Mutating a minibinder against a Chryseobacterium periplasmic-binding protein

The binder covered a mostly helical surface of its target, an Fe/B12 periplasmic-binding domain-containing protein from Chryseobacterium. On that surface, a proline and aromatic side chains lay among charged lysine, arginine and glutamate residues. The binder, 92 residues long, faced it mainly with its third and fourth helices.

Target sequence: MALKAKEKPMVLANEMYGDVWYLPGGKTSTANFISDANADYILKNNTEEKAVTMSFEEVFAKSGTVQYWINVGNHTSRKEMLSMNPFYRKLNVFNKGKIYVITGKERGQANDFFESGVVRSDLVLKDYIKIFHPELLPGYQLTYMKELK

Starting binder sequence: MSRELRAMIESAIKAMRDAGDYELLDSFKEDVKNGKYLDALFKFLRFLVNNFEDDDIVEYLDGDEVLKITALEMFDIALDLYFEVKEEERNQ

In silico complex, binder last:
Amino acid sequence: MALKAKEKPMVLANEMYGDVWYLPGGKTSTANFISDANADYILKNNTEEKAVTMSFEEVFAKSGTVQYWINVGNHTSRKEMLSMNPFYRKLNVFNKGKIYVITGKERGQANDFFESGVVRSDLVLKDYIKIFHPELLPGYQLTYMKELK
Amino acid sequence: MSRELRAMIESAIKAMRDAGDYELLDSFKEDVKNGKYLDALFKFLRFLVNNFEDDDIVEYLDGDEVLKITALEMFDIALDLYFEVKEEERNQ
Repeated sequence: MALKAKEKPMVLANEMYGDVWYLPGGKTSTANFISDANADYILKNNTEEKAVTMSFEEVFAKSGTVQYWINVGNHTSRKEMLSMNPFYRKLNVFNKGKIYVITGKERGQANDFFESGVVRSDLVLKDYIKIFHPELLPGYQLTYMKELK
Repeated sequence: MSRELRAMIESAIKAMRDAGDYELLDSFKEDVKNGKYLDALFKFLRFLVNNFEDDDIVEYLDGDEVLKITALEMFDIALDLYFEVKEEERNQ
């Protein structure tokens, strides 16, 4: 189903903590879910099996075509998110793309979300498919994630 | 201090004073006095987000000139300046 989508949207994950960004490496569960949902993770070719640290400038350099920003902390609005980190304003995805937060998770490193014993991986995958290719799951409603308006 | 940084500092002081946020204004001035320009600029960036919509008009003070620009334009100028100052401090 996801493999028949016409385009692979470009995807950014997680957010900054302090002055660094902790991103899923290319061989992590998050990267695999994004790939299985037929999307292009900015670090898909990274070889790490755990988180990678990057500066804002390094992420910015890779961000120009990003359409979806996922695994963001449970912010209340884009304005609140921007107030916490004004640097996000430079990202095209913040201004023109779609942002999805993990509901019920406090602000922080979102990559520990998948280590919880209560998270169903089949529903995580369905969430990503719905986010990136909503026409493939028209009756499905997001389970773990919510669009930040 | 560059001309751009001086202009932004003067513009920030005016905007905070006009908003009546004297606690933030005093904190901002203290950072400037101590040469903590990144801390000062960060405070102004947050102030702009918290007090304006993007299309609100603010005043950019450049020497003897007063330019009316949008809050979004002011934010973008201040943000670019933040990274310029950050790069200059890294090279010292």

Nothing here was measured in a laboratory: all structures and effects on binding were computational predictions. Each mutant was made from the best design so far and compared with it. Mutations always refer to binder positions.

The first mutant was p.Phe75Lys, in helix 4, where the phenylalanine packed against target Pro86 and Arg89. The result was a large predicted loss, and the starting design was retained. The mutant could not be placed confidently on the target. Lysine probably made a poor substitute for the broad nonpolar ring, and would have brought a positive charge near the target's arginine.

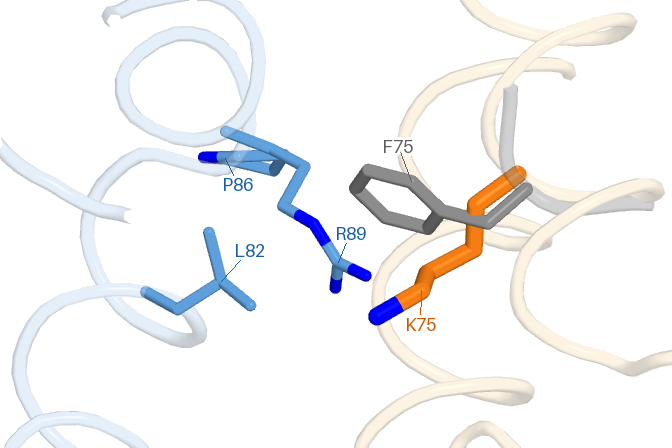
The p.Phe75Lys mutant laid onto the earlier design's pose near target Leu82, Pro86 and Arg89, with the old side chain gray, the new one orange and target residues blue, as in all close-ups. Throughout, dashed lines are the polar contacts of just the one model drawn; the text follows the consensus of the predictions, so the two can differ.

Next came p.Asn50Arg/p.Leu72Ala/p.Arg90Lys. Binder Asn50 in helix 3 grazed target Ser83, while in helix 4, Leu72 rested on target Arg89 and binder Arg90 had no lasting contact. Predicted binding was stronger, and all three mutations were carried forward. Arg50 still only grazed Ser83, Ala72 hardly reached Arg89, and binder Lys90 stayed out of contact. These contacts did not explain the gain, and no single mutation could be credited.

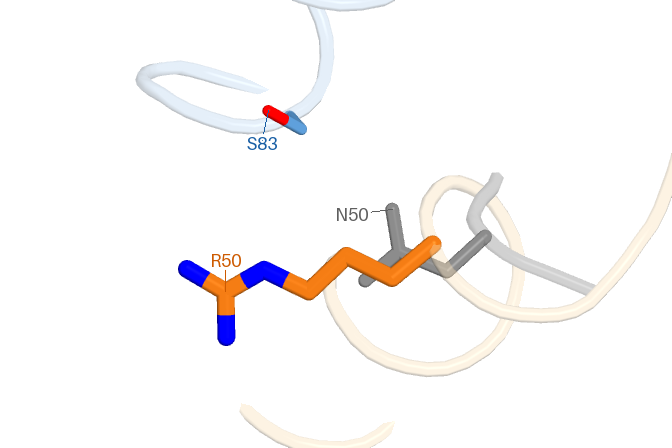
The p.Asn50Arg mutation beside target Ser83.

The mutation p.Asp76Thr replaced a helix 4 aspartate that formed a salt bridge with target Arg89. It was expected to hurt and was not kept. Threonine made no stable contact, suggesting that the negative charge had been useful beside this basic part of the target.

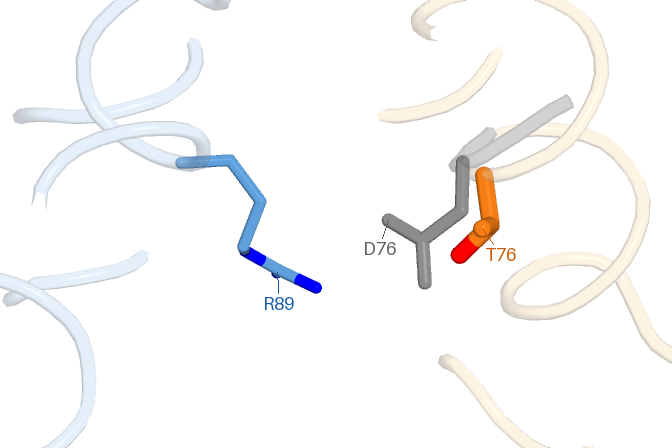
The p.Asp76Thr mutation beside target Arg89.

In helix 3, p.Arg46Gln changed a residue that hydrogen-bonded to the backbone of target Ser83 and lay against Pro86. The predicted effect was positive, and this became the best design so far. Glutamine preserved both interactions, and binder Arg50 now packed against Ser83. A backbone hydrogen bond needs no charged partner, so glutamine may have done the same job while bringing less positive charge to an already basic surface.

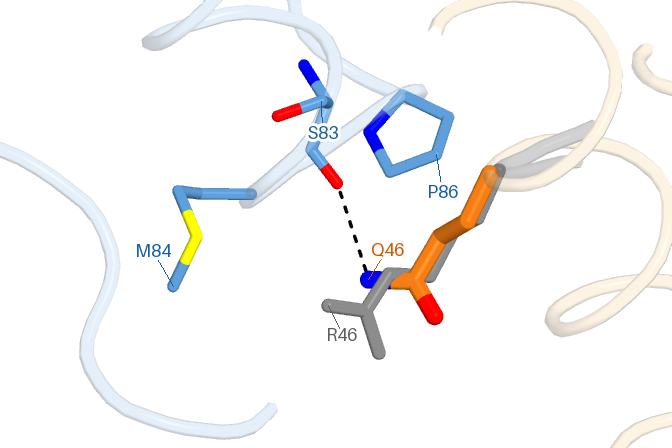
The p.Arg46Gln mutation with target Ser83, Met84 and Pro86.

The combination p.Leu45Ser/p.Gln46Trp/p.Asp76Ser altered the helix 3 leucine on target Pro86, the glutamine bonded to the Ser83 backbone, and the aspartate paired with Arg89. Predicted binding was far weaker, and the mutant was discarded. No reliable binding arrangement emerged. Lost nonpolar packing, a bulky ring in place of glutamine and a missing charge could each have contributed.

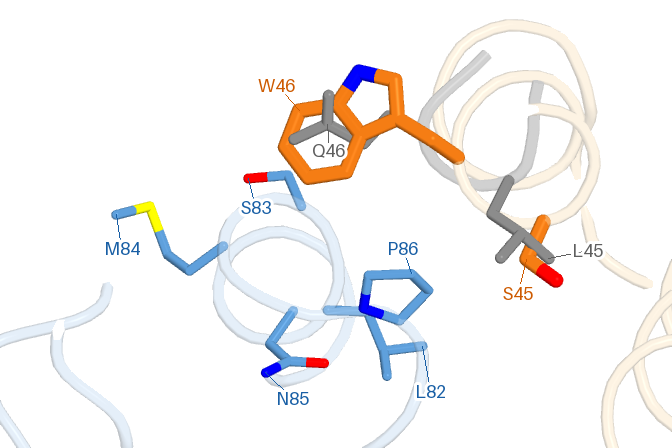
The p.Gln46Trp and p.Leu45Ser mutations with target Leu82, Ser83, Met84, Asn85 and Pro86.

With p.Glu53Leu, the change fell on a binder loop residue that had formed a salt bridge with target Lys79 at the start but by now only brushed it. This was predicted to be harmful, so glutamate stayed. Leucine found no steady partner. A weak attraction to the lysine may have been lost, although so marginal a contact offered little explanation.

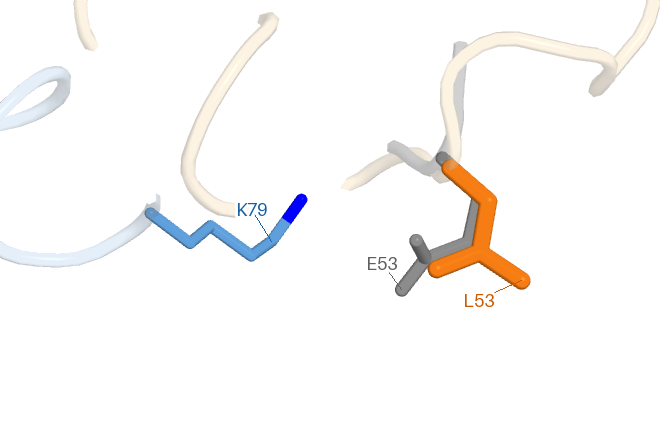
The p.Glu53Leu mutation near target Lys79.

In helix 4, p.Lys86Tyr replaced the lysine that made a salt bridge with target Glu57. A large predicted loss followed, and the mutation was dropped. Tyrosine both hydrogen-bonded to Glu57 and packed against it. Touching the same partner was evidently not enough, probably because a neutral ring could not complement the glutamate's charge.

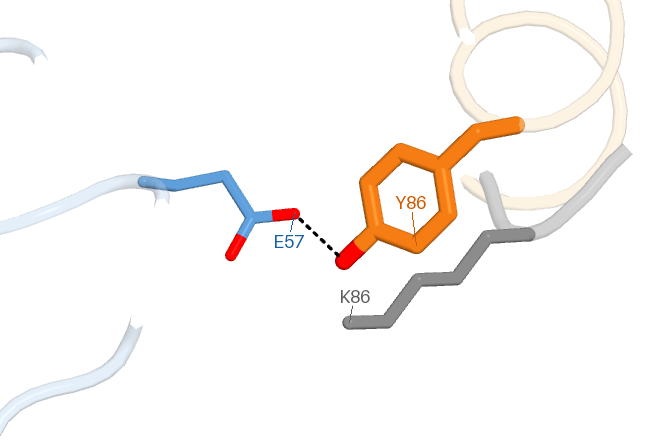
The p.Lys86Tyr mutation beside target Glu57.

The mutation p.Asp80Pro affected another helix 4 salt bridge, this one with target Lys90. Its predicted effect was negative, and it was set aside. Proline had no persistent contact, and the interface shifted. Binder Gln46 gained a hydrogen bond to the target Met84 backbone, binder Val49 reached target Pro86, and binder Asp54 paired with target Arg89. Meanwhile, binder Phe52 lost its backbone hydrogen bond to target Lys79, and binder Leu79 left Arg89. Besides removing a charge, proline may have distorted the helix, since it lacks a backbone amide hydrogen.

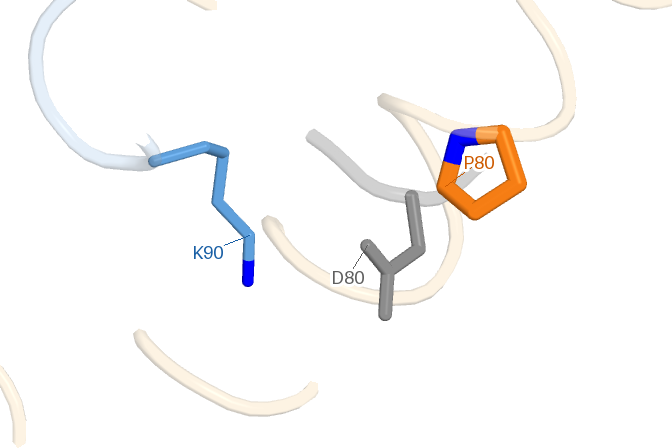
The p.Asp80Pro mutation near target Lys90.

Back in helix 3, p.Val49Trp enlarged a residue that nestled against target Lys79, Leu82 and Ser83 and made a backbone hydrogen bond to Lys79. This was expected to hurt badly, and valine was retained. The modelled complex had no dependable geometry. The large indole ring most likely did not fit where the compact valine had sat.

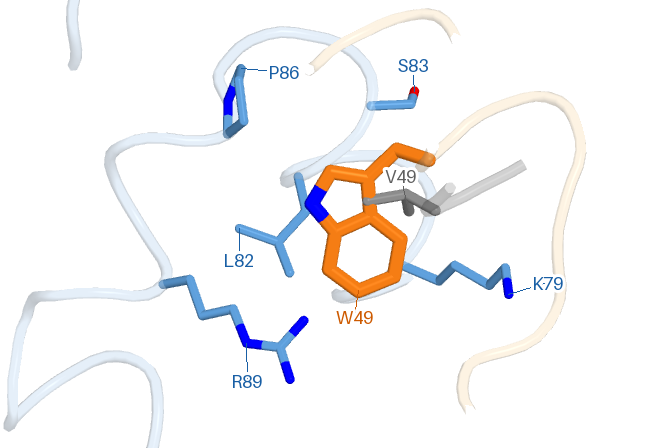
The p.Val49Trp mutation with target Lys79, Leu82, Ser83, Pro86 and Arg89.

The next mutant, p.Leu79Tyr, changed a helix 4 leucine lying against target Phe87, Arg89 and Lys90. It gave a predicted gain and became the best design so far. Tyrosine kept Phe87 and Lys90 and reached target Phe56, while no longer packing on Arg89. Elsewhere, binder Leu45 gained target Phe87, Gln46 bonded to the target Met84 backbone, and Val49 moved from target Ser83 to Pro86. Binder Val49 and Phe52 lost their backbone hydrogen bonds to target Lys79. The longer aromatic side chain plausibly filled the space by the target's phenylalanines better, though the wider adjustment may also have mattered.

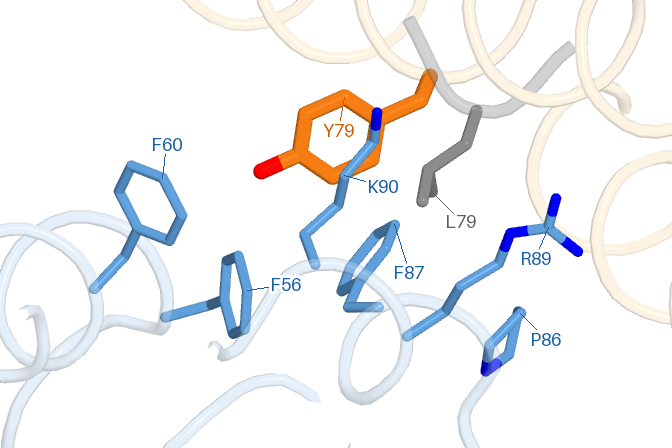
The p.Leu79Tyr mutation with target Phe56, Phe60, Pro86, Phe87, Arg89 and Lys90.

In p.Leu45Lys/p.Glu53Arg/p.Phe83Trp, the original leucine touched target Pro86 and Phe87, the glutamate skimmed target Lys79, and the helix 4 phenylalanine lay on target Phe56, Glu57 and Phe87. The predicted effect was strongly negative, and none of the mutations was kept. The binder's position became uncertain. Charge on a nonpolar patch, repulsion near Lys79 and crowding by tryptophan were all possible causes that this mutant could not separate.

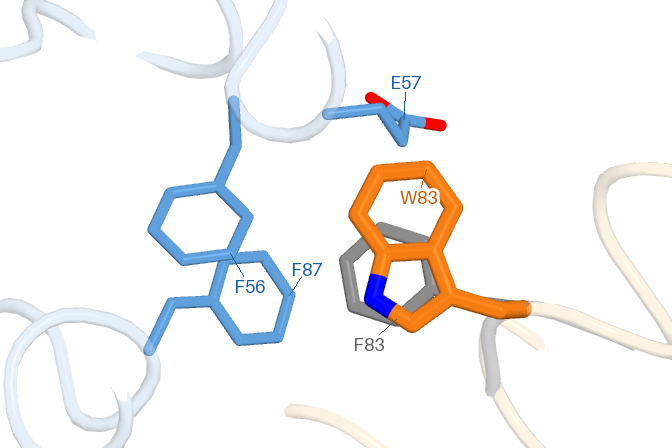
The p.Phe83Trp mutation, with the mutant laid onto the earlier design's pose, near target Phe56, Glu57 and Phe87.

The loop mutation p.Asp54Glu lengthened a side chain that by now formed a salt bridge with target Arg89. It was predicted to be harmless but brought no clear benefit, so aspartate remained. Glutamate preserved the bridge and added some packing against the arginine. The site seemed to accept an acidic side chain of either length.

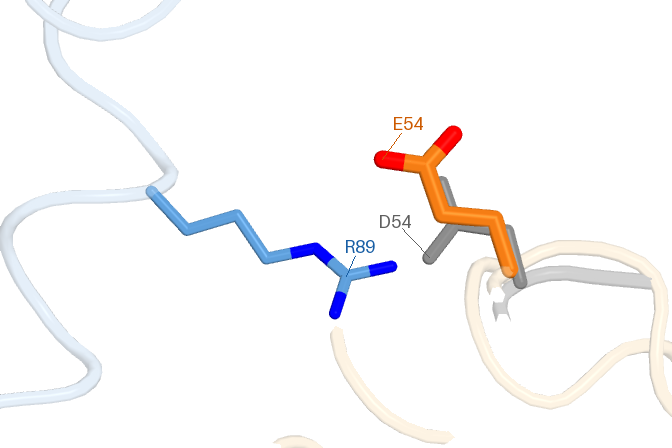
The p.Asp54Glu mutation beside target Arg89.

With p.Lys86Ala, the binder lysine that packed against target Glu57 and paired with its charge was cut back to a methyl group. Predicted binding was weaker, and the lysine was kept. Alanine made no lasting contact. Together with the tyrosine mutant, this pointed to a preference for positive charge here, with the ill-suited ring apparently costing more than simple truncation.

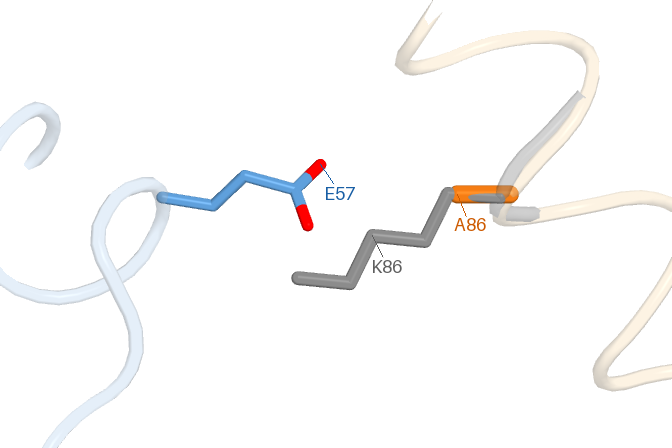
The p.Lys86Ala mutation near target Glu57.

The mutation p.Phe83Tyr added a hydroxyl to the binder ring that sat against target Phe56, Glu57 and Phe87. The predicted loss was large, and the mutant was rejected. Tyrosine kept contact with Glu57 but lost the target's phenylalanines. The hydroxyl may have been too polar or too bulky for that spot, displacing the ring. The same residue type could thus suit binder position 79 and be unsuitable one helical turn away.

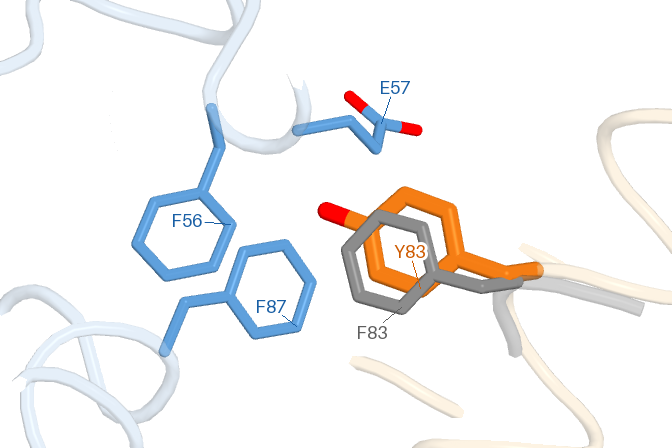
The p.Phe83Tyr mutation with target Phe56, Glu57 and Phe87.

Then came p.Arg50Asn/p.Thr70Lys/p.Phe75Trp. Binder Arg50 now packed on target Ser83 and hydrogen-bonded to its backbone, Thr70 in strand 2 had no regular target contact, and Phe75 touched target Pro86, Arg89 and Lys90. The combination was expected to hurt severely and went no further. It yielded no trustworthy model of the complex. Shortening residue 50 or enlarging residue 75 might have been responsible, but an indirect effect of Lys70 could not be excluded.

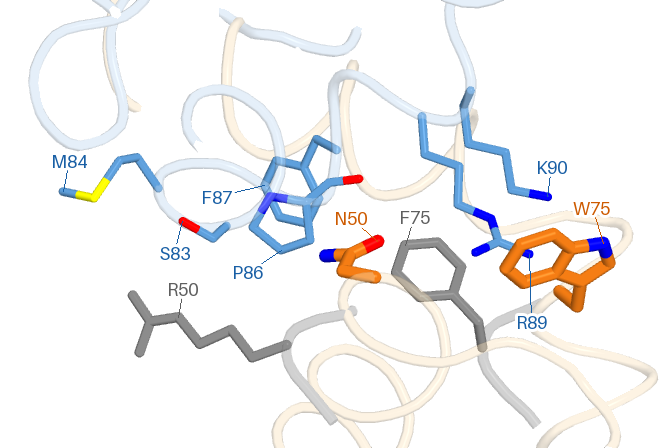
The p.Phe75Trp and p.Arg50Asn mutations, with the mutant laid onto the earlier design's pose, near target Ser83, Met84, Pro86, Phe87, Arg89 and Lys90.

The mutant p.Leu45Ala/p.Phe75Ala/p.Asp76Leu replaced the leucine and phenylalanine that both rested on target Pro86, along with the aspartate, which now paired with target Lys90. Predicted binding was much weaker, leaving the best design so far unchanged. No convincing placement was found. The alanines probably left too little nonpolar surface around the proline, and the loss of a salt bridge may have added to the damage.

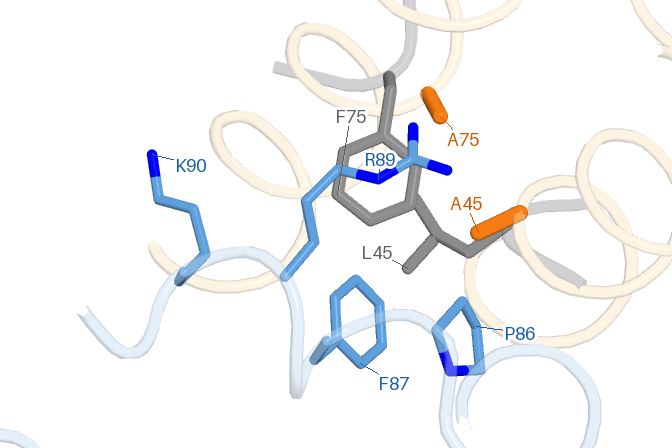
The p.Leu45Ala and p.Phe75Ala mutations with target Pro86, Phe87, Arg89 and Lys90.

The mutation p.Glu53Leu was tried again, now in the design carrying Tyr79, where the glutamate still only brushed target Lys79. This time the predicted effect was neutral, and the mutation was not adopted. Leucine again made no steady contact. The contacts did not account for the difference from the earlier attempt, so any preference for glutamate remained doubtful.

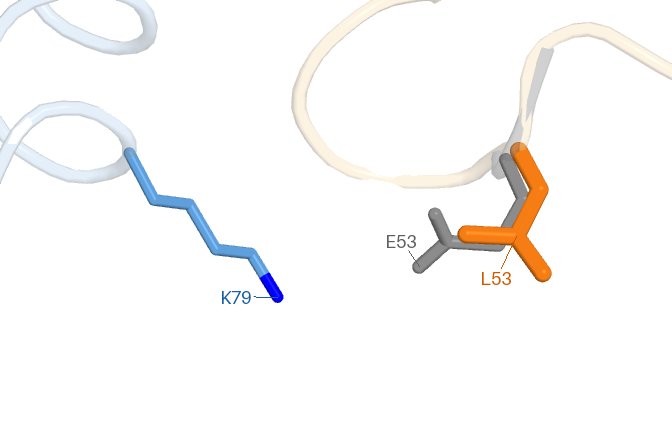
The p.Glu53Leu mutation, in the design carrying Tyr79, near target Lys79.

The best design overall carried p.Arg46Gln/p.Asn50Arg/p.Leu72Ala/p.Leu79Tyr/p.Arg90Lys. Its predicted binding was far stronger than that of the starting design, and its interface was modelled with confidence.

Final binder sequence: MSRELRAMIESAIKAMRDAGDYELLDSFKEDVKNGKYLDALFKFLQFLVRNFEDDDIVEYLDGDEVLKITAAEMFDIAYDLYFEVKEEEKNQ

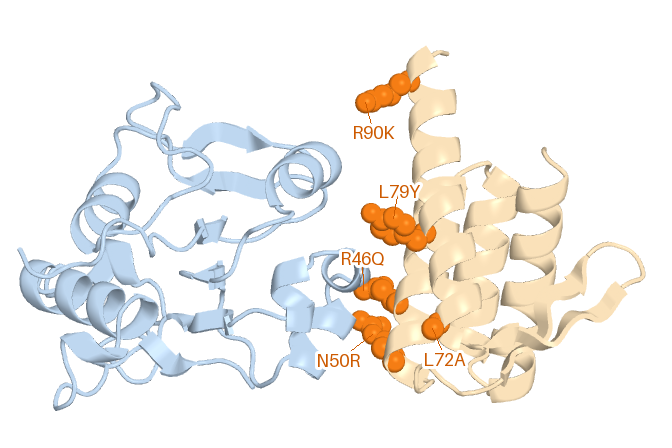
The whole final complex, with the target pale blue, the binder pale orange and side chains that differ from the start shown as orange spheres.

The predictions favored a closely fitted nonpolar center over target Phe56, Pro86 and Phe87. Binder Phe42, Leu45, Val49 and Phe75 surrounded the proline, while Tyr79, Tyr82 and Phe83 lay against Phe87, with Tyr79 and Phe83 also reaching Phe56. The favored side chains were compact at 49, a plain phenyl ring at 75 and 83, and tyrosine over leucine at 79. Leu45 was changed only in combinations, so its importance was less certain.

Around that center, the predictions favored neutral glutamine at binder position 46, bonding to the backbone of target Ser83 and Met84, with Arg50 alongside. Charges were best matched to the target: binder Lys86 opposite Glu57, and acidic residues at binder positions 54 and 76 near target Arg89 and Lys90. The changes to avoid were lysine at 75, tryptophan at 49, a hydroxyl on the ring at 83, proline at 80 within helix 4, and loss of the charge at 76 or 86.